Minibinder mutations against a ubiquitin-like domain-containing protein

The target was a ubiquitin-like domain-containing protein from Mesangiospermae.

Target sequence, possibly a single domain: MKVTVVSRSGRELVKGGLELNDSASVADLQEAIYKRTKKFYPSRQRLTLPLPPGSKDRPIVLNYKKSLKDYCDGNSDNITVVFKDLGPQVSYARFFSGSTWVL

Starting binder: SLELIYINMFNQIESEASTQEELEKKFIELLRFMKEQGYLELFVDIYAYAKEYADEADVKALLKAYKEVNQ

All structures and binding effects described here were predicted by a model, and experiments might show something different.

1. The p.Asp55Asn design ranked far worse than the starting binder, which served as the template. In a binder loop, Asp55 had formed salt bridges with target Arg8 and Lys84. Asparagine has nearly the same shape but no charge, and with it the binder could not be placed reliably on the target. This suggested that the negative charge mattered.

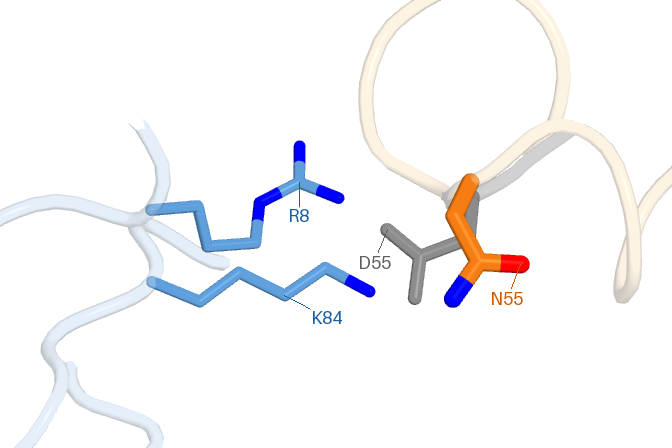
The p.Asp55Asn design is overlaid on the template's pose, with the old side chain gray, the new one orange, and target Arg8 and Lys84 blue. Here and below, any dashes link polar atoms that lie close in one sampled model; a bond that most other predictions lack is treated as absent in the text.

2. With p.Ala17Asp, the design came out far behind in the prediction. Ala17, in the loop after the binder's first helix, had made a backbone hydrogen bond to target Arg58. An acid might seem a natural partner for that arginine, but the binding pose became uncertain. The loop may have accommodated a small side chain more easily.

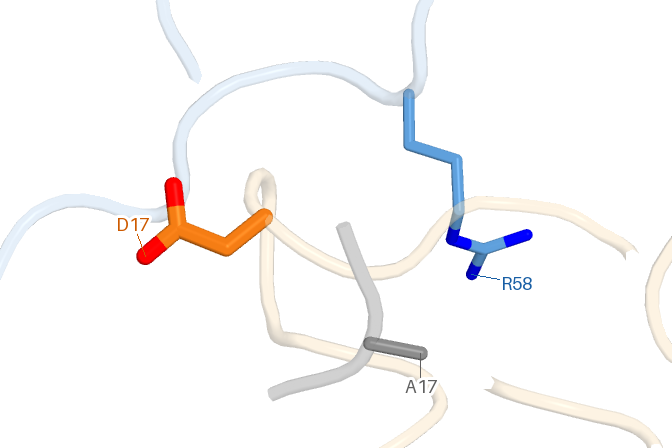
The p.Ala17Asp design is laid onto the template's pose beside target Arg58.

3. The mutation p.Glu14Trp ranked worse than the template. From the binder's first helix, Glu14 had rested against target Arg46, formed salt bridges with target Arg46 and Lys84, and made a backbone hydrogen bond to target Arg58. Tryptophan removed the charge and added a bulky ring. With no dependable pose to inspect, those effects could not be separated.

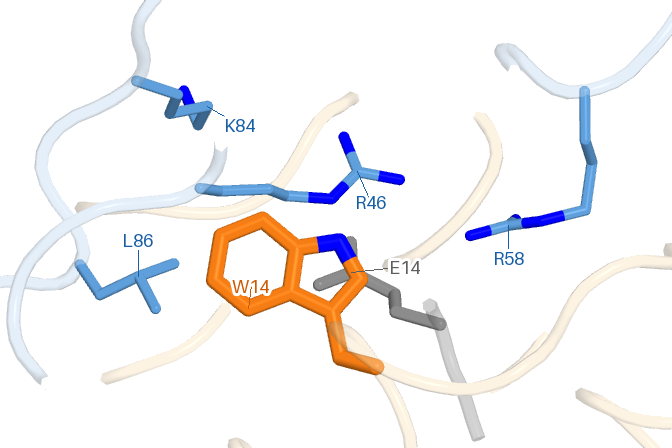
The site of p.Glu14Trp is shown with target Arg46, Arg58, Lys84 and Leu86.

4. At the same position, p.Glu14Asn also came out behind. Asparagine is neutral and shorter than glutamate, so it could not keep the salt bridges and offered less hydrocarbon to lay against target Arg46. The pose was again uncertain, but excess bulk was evidently not the only way to lose ground here.

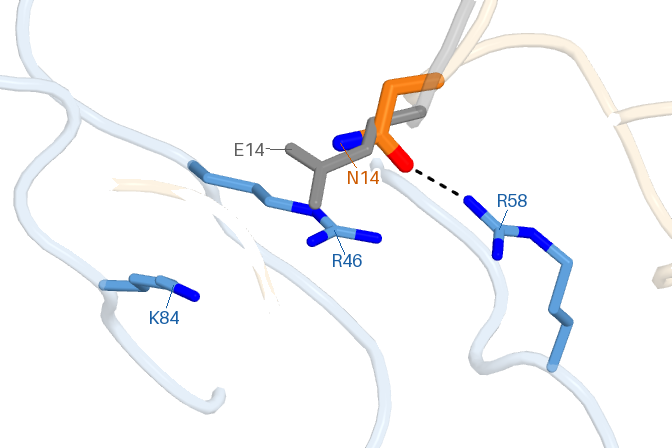
The site of p.Glu14Asn is shown with target Arg46, Arg58 and Lys84.

5. The p.Gln37Leu design ranked about level with the template and was not kept. Neither glutamine nor leucine at this position in the binder's second helix made a consistent target contact, which probably explained why exchanging a polar side chain for a hydrophobic one mattered so little.

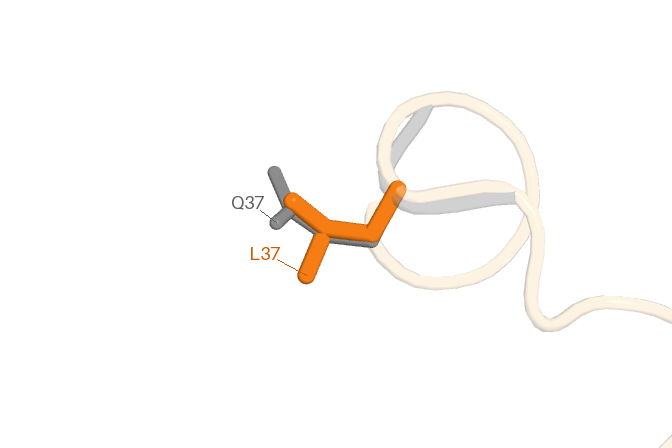
For p.Gln37Leu, the template is laid onto the new pose, with no target residue near enough to draw.

6. Introducing p.Tyr53Thr put the design behind in the prediction. Tyr53, in the binder's third helix, had lain against target Leu86 and Gly87, whereas the threonine design had no reliable pose. A broad ring can cover a leucine and the exposed backbone of a glycine, and the short threonine probably could not reach across that surface.

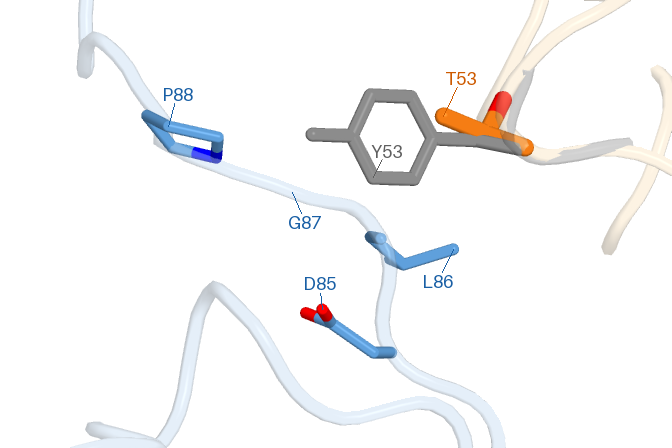
The p.Tyr53Thr design is overlaid on the template's pose near target Asp85, Leu86, Gly87 and Pro88.

7. The design carrying p.Leu23Phe ranked worse, leaving the starting binder as the template. Leu23, in the binder's second helix, had packed against target Arg58. Phenylalanine preserved the hydrophobic character, yet the complex could no longer be modelled with confidence. Its larger, rigid ring may have fitted poorly in the space leucine occupied.

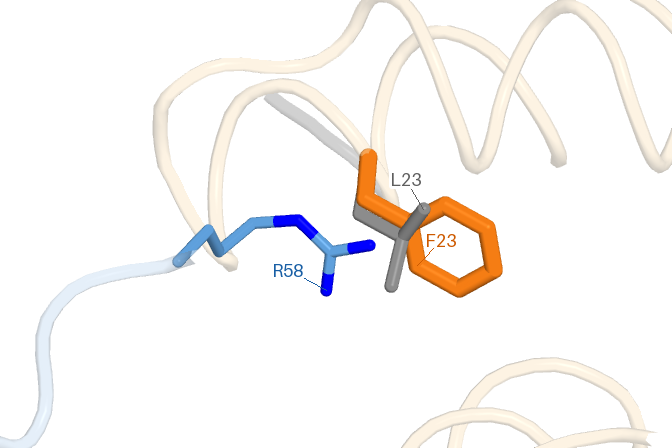
The p.Leu23Phe design is superimposed on the template's pose next to target Arg58.

8. With p.Gln20Tyr, the design came out ahead in the prediction and became the template. Gln20, in the binder's second helix, had only grazed target Arg58, while tyrosine packed against it. An aromatic face suits the flat guanidinium group of arginine, a plausible source of the gain. Elsewhere, binder Ser15 gained a hydrogen bond to target Arg46 and lost its packing against target Val61, and binder Glu14 lost its salt bridge to target Lys84.

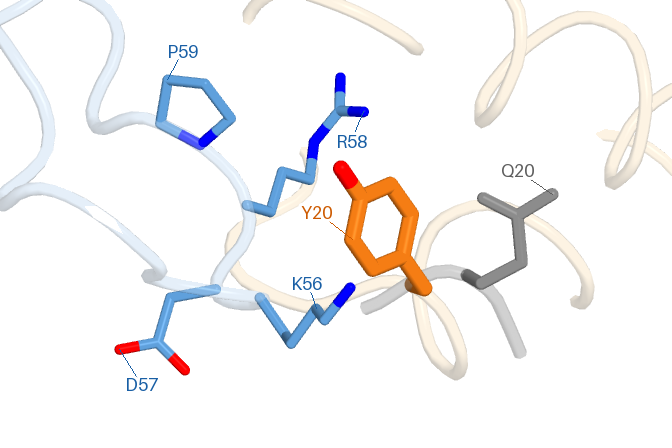
The p.Gln20Tyr mutation appears with target Lys56, Asp57, Arg58 and Pro59.

9. Against the new template, p.Ala17Tyr ranked worse. The backbone hydrogen bond from this binder loop position to target Arg58 survived, and the ring added no contact, so the contacts did not explain the decline. Taken with the aspartate design, it suggested a preference for a small residue here.

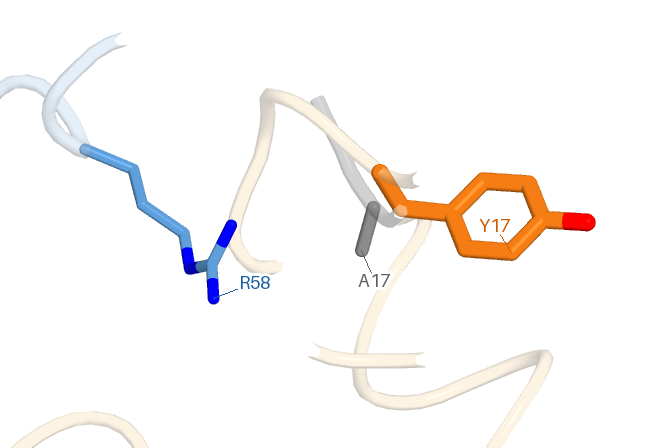
The p.Ala17Tyr mutation is shown beside target Arg58.

10. The p.Ala54Leu design fell behind the template. Ala54, in a binder loop, had lightly touched target Lys84, and leucine made only glancing contact with target Lys84 and Leu86. The pose shifted: binder Glu14 gained a salt bridge to target Arg58, binder Leu30 and Phe33 settled against target Trp101, and binder Ser15 lost its hydrogen bond to target Arg46. The new contacts apparently did not make up for disturbing the earlier arrangement.

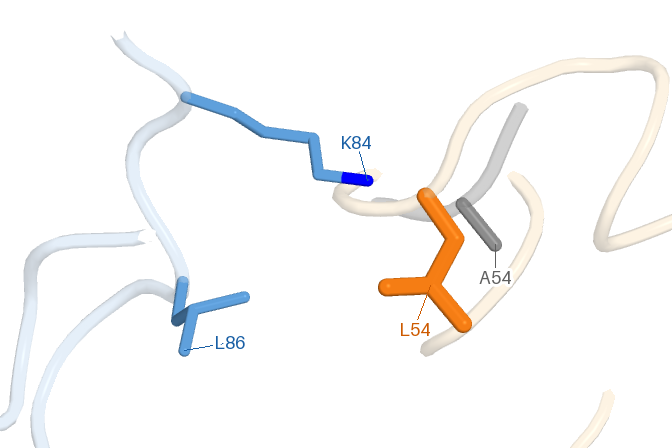
The p.Ala54Leu mutation is drawn with target Lys84 and Leu86.

11. The mutation p.Ser15Asp ranked better and joined Tyr20 in the template. At this position in the binder's first helix, serine's hydrogen bond to target Arg46 became a salt bridge. No other contact changed, so pairing a negative charge with the arginine was the likely reason for the improvement.

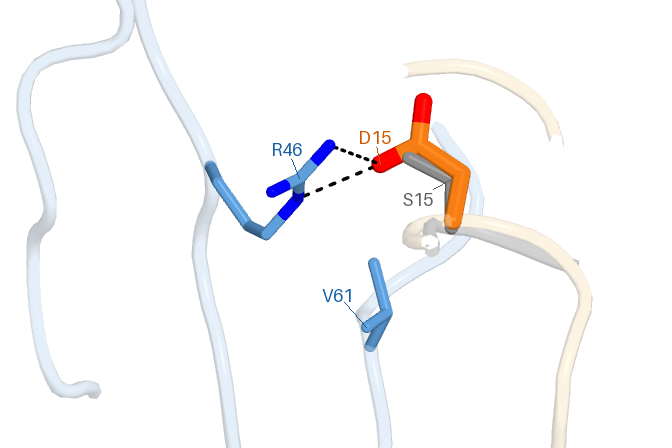
The site of p.Ser15Asp is shown with target Arg46 and Val61.

12. After p.Lys26Gly, the ranking was essentially unchanged, and the template stood. Neither residue at this position in the binder's second helix held a steady contact with the target. Binder Phe33 gained packing against target Trp101, but that brought no evident net benefit.

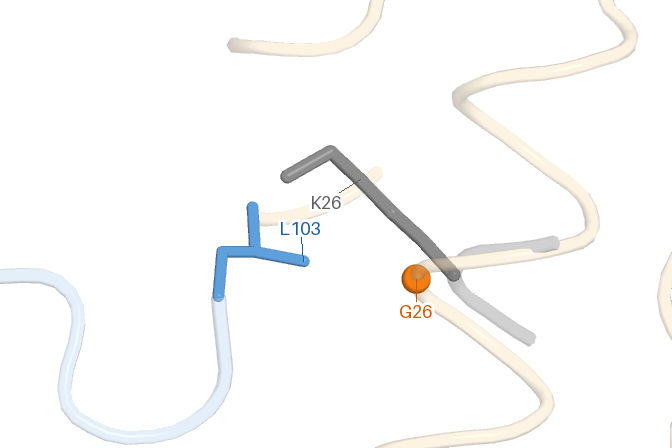
The p.Lys26Gly mutation appears with target Leu103.

13. The p.Ser18Arg design came out roughly even with the template and was not carried forward. Ser18, in a binder loop, had just brushed target Arg58, whereas arginine made a backbone-to-backbone hydrogen bond with it. That bond did not involve the new side chain, whose positive charge probably had little to offer beside another arginine.

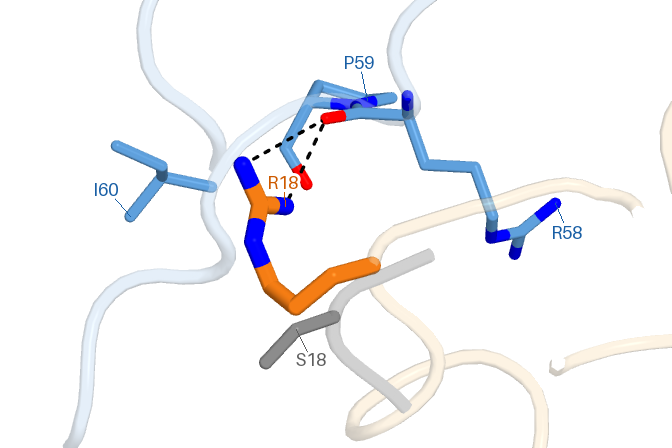
The p.Ser18Arg mutation is drawn with target Arg58, Pro59 and Ile60.

14. With p.Met9Ala, the design ranked about the same, and the template kept methionine. Both residues packed against target Trp101 from the binder's first helix, and in the alanine design binder Phe33 also reached that ring. The long methionine side chain thus seemed dispensable, perhaps because other hydrophobic groups could cover the tryptophan.

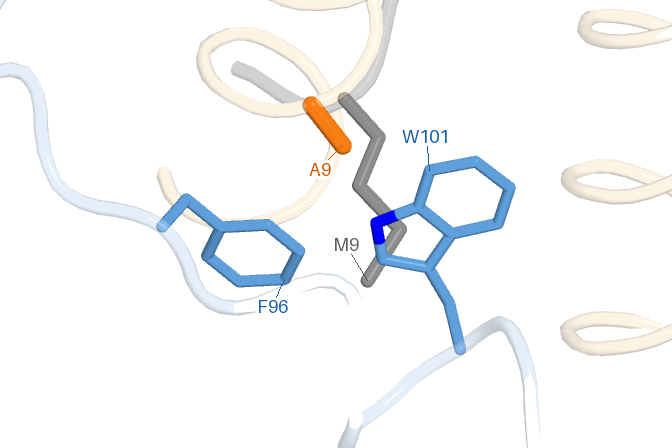
The site of p.Met9Ala is shown with target Phe96 and Trp101.

15. Repeated on the template carrying Asp15 and Tyr20, p.Asp55Asn again came out far behind. The salt bridges to target Arg8 and Lys84 gave way to faint contact with target Arg8 and Pro59, and the pose moved. Binder Leu4 gained packing against target Pro88, as did binder Ile5 against target Val90 and Tyr92. However, binder Glu14 no longer packed against target Arg46, and binder Tyr49 and Tyr53 lost their hydrogen bonds to target Leu86 and Lys84, respectively. The charge on binder Asp55 appeared to hold the wider interface in register.

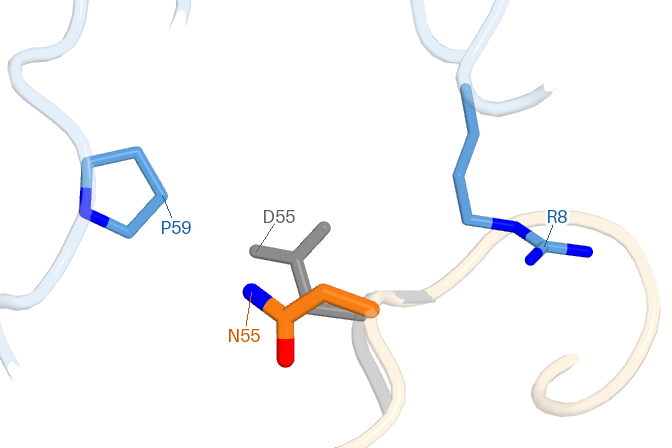
For p.Asp55Asn, the template is laid onto the new pose, with target Arg8 and Pro59 drawn.

16. The p.Glu14Ile design ranked far better and became the template. Isoleucine gave up the salt bridge to target Arg46 but kept both the packing against it and the backbone hydrogen bond to target Arg58. Binder Asn11 gained a hydrogen bond to target Arg46 and binder Tyr49 packed against target Leu86, while target Lys84 lost its hydrogen bond with binder Tyr53 and its salt bridge with binder Asp55. A compact hydrophobic residue may have fitted the arginine's hydrocarbon stem better than bulky tryptophan or polar asparagine could. Those were tried on the starting binder, however, so isoleucine may also have benefited from binder Asp15 already supplying a neighbouring charge.

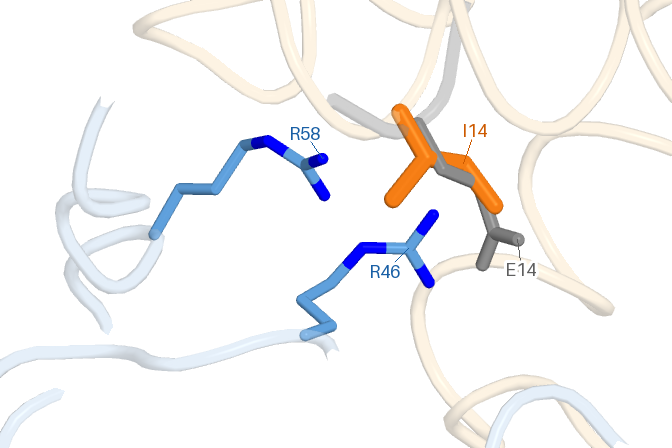
The p.Glu14Ile mutation is shown with target Arg46 and Arg58.

The best design overall was p.Glu14Ile + p.Ser15Asp + p.Gln20Tyr, which ranked far better than the starting binder and had a confidently predicted interface.

Final binder: SLELIYINMFNQIIDEASTYEELEKKFIELLRFMKEQGYLELFVDIYAYAKEYADEADVKALLKAYKEVNQ

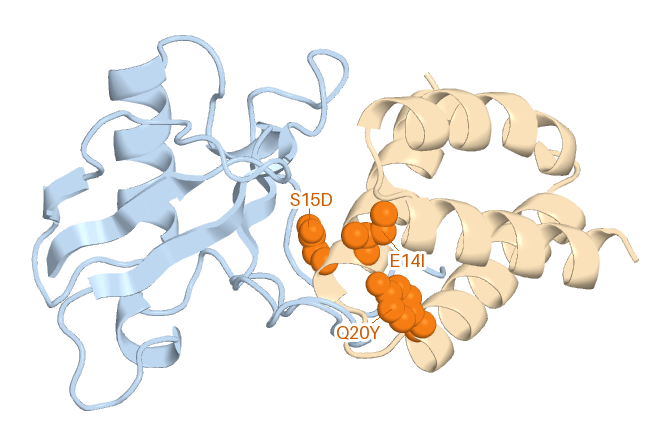
The whole final complex shows the target in pale blue and the binder in pale orange, with the side chains of p.Glu14Ile + p.Ser15Asp + p.Gln20Tyr as orange spheres.

The predictions favored a binder that met the target's arginines with both charge and packing. Target Arg8 called for an acid at binder position 55, whereas salt bridges to target Lys84 were absent from the best design. Target Arg46 was best served by the binder's compact hydrophobic Ile14, acidic Asp15 and hydrogen-bonding Asn11. Around target Arg58, the favored binder placed aromatic Tyr20, aliphatic Leu23 and acidic Asp58, with backbone hydrogen bonds from positions 14 and 17. Binder Tyr49 and Tyr53 covered the target loop around Leu86. Of these binder residues, Asn11, Tyr49 and Asp58 were never mutated, so their roles rested on modelled contacts alone.

The predictions disfavored neutralizing binder Asp55, shrinking Tyr53 to threonine, enlarging Ala17, Leu23 or Ala54, and putting tryptophan or asparagine at position 14. The mutations tried at binder positions 9, 18, 26 and 37 made little difference, and the designs that gained packing against target Trp101 as a side effect ranked no better.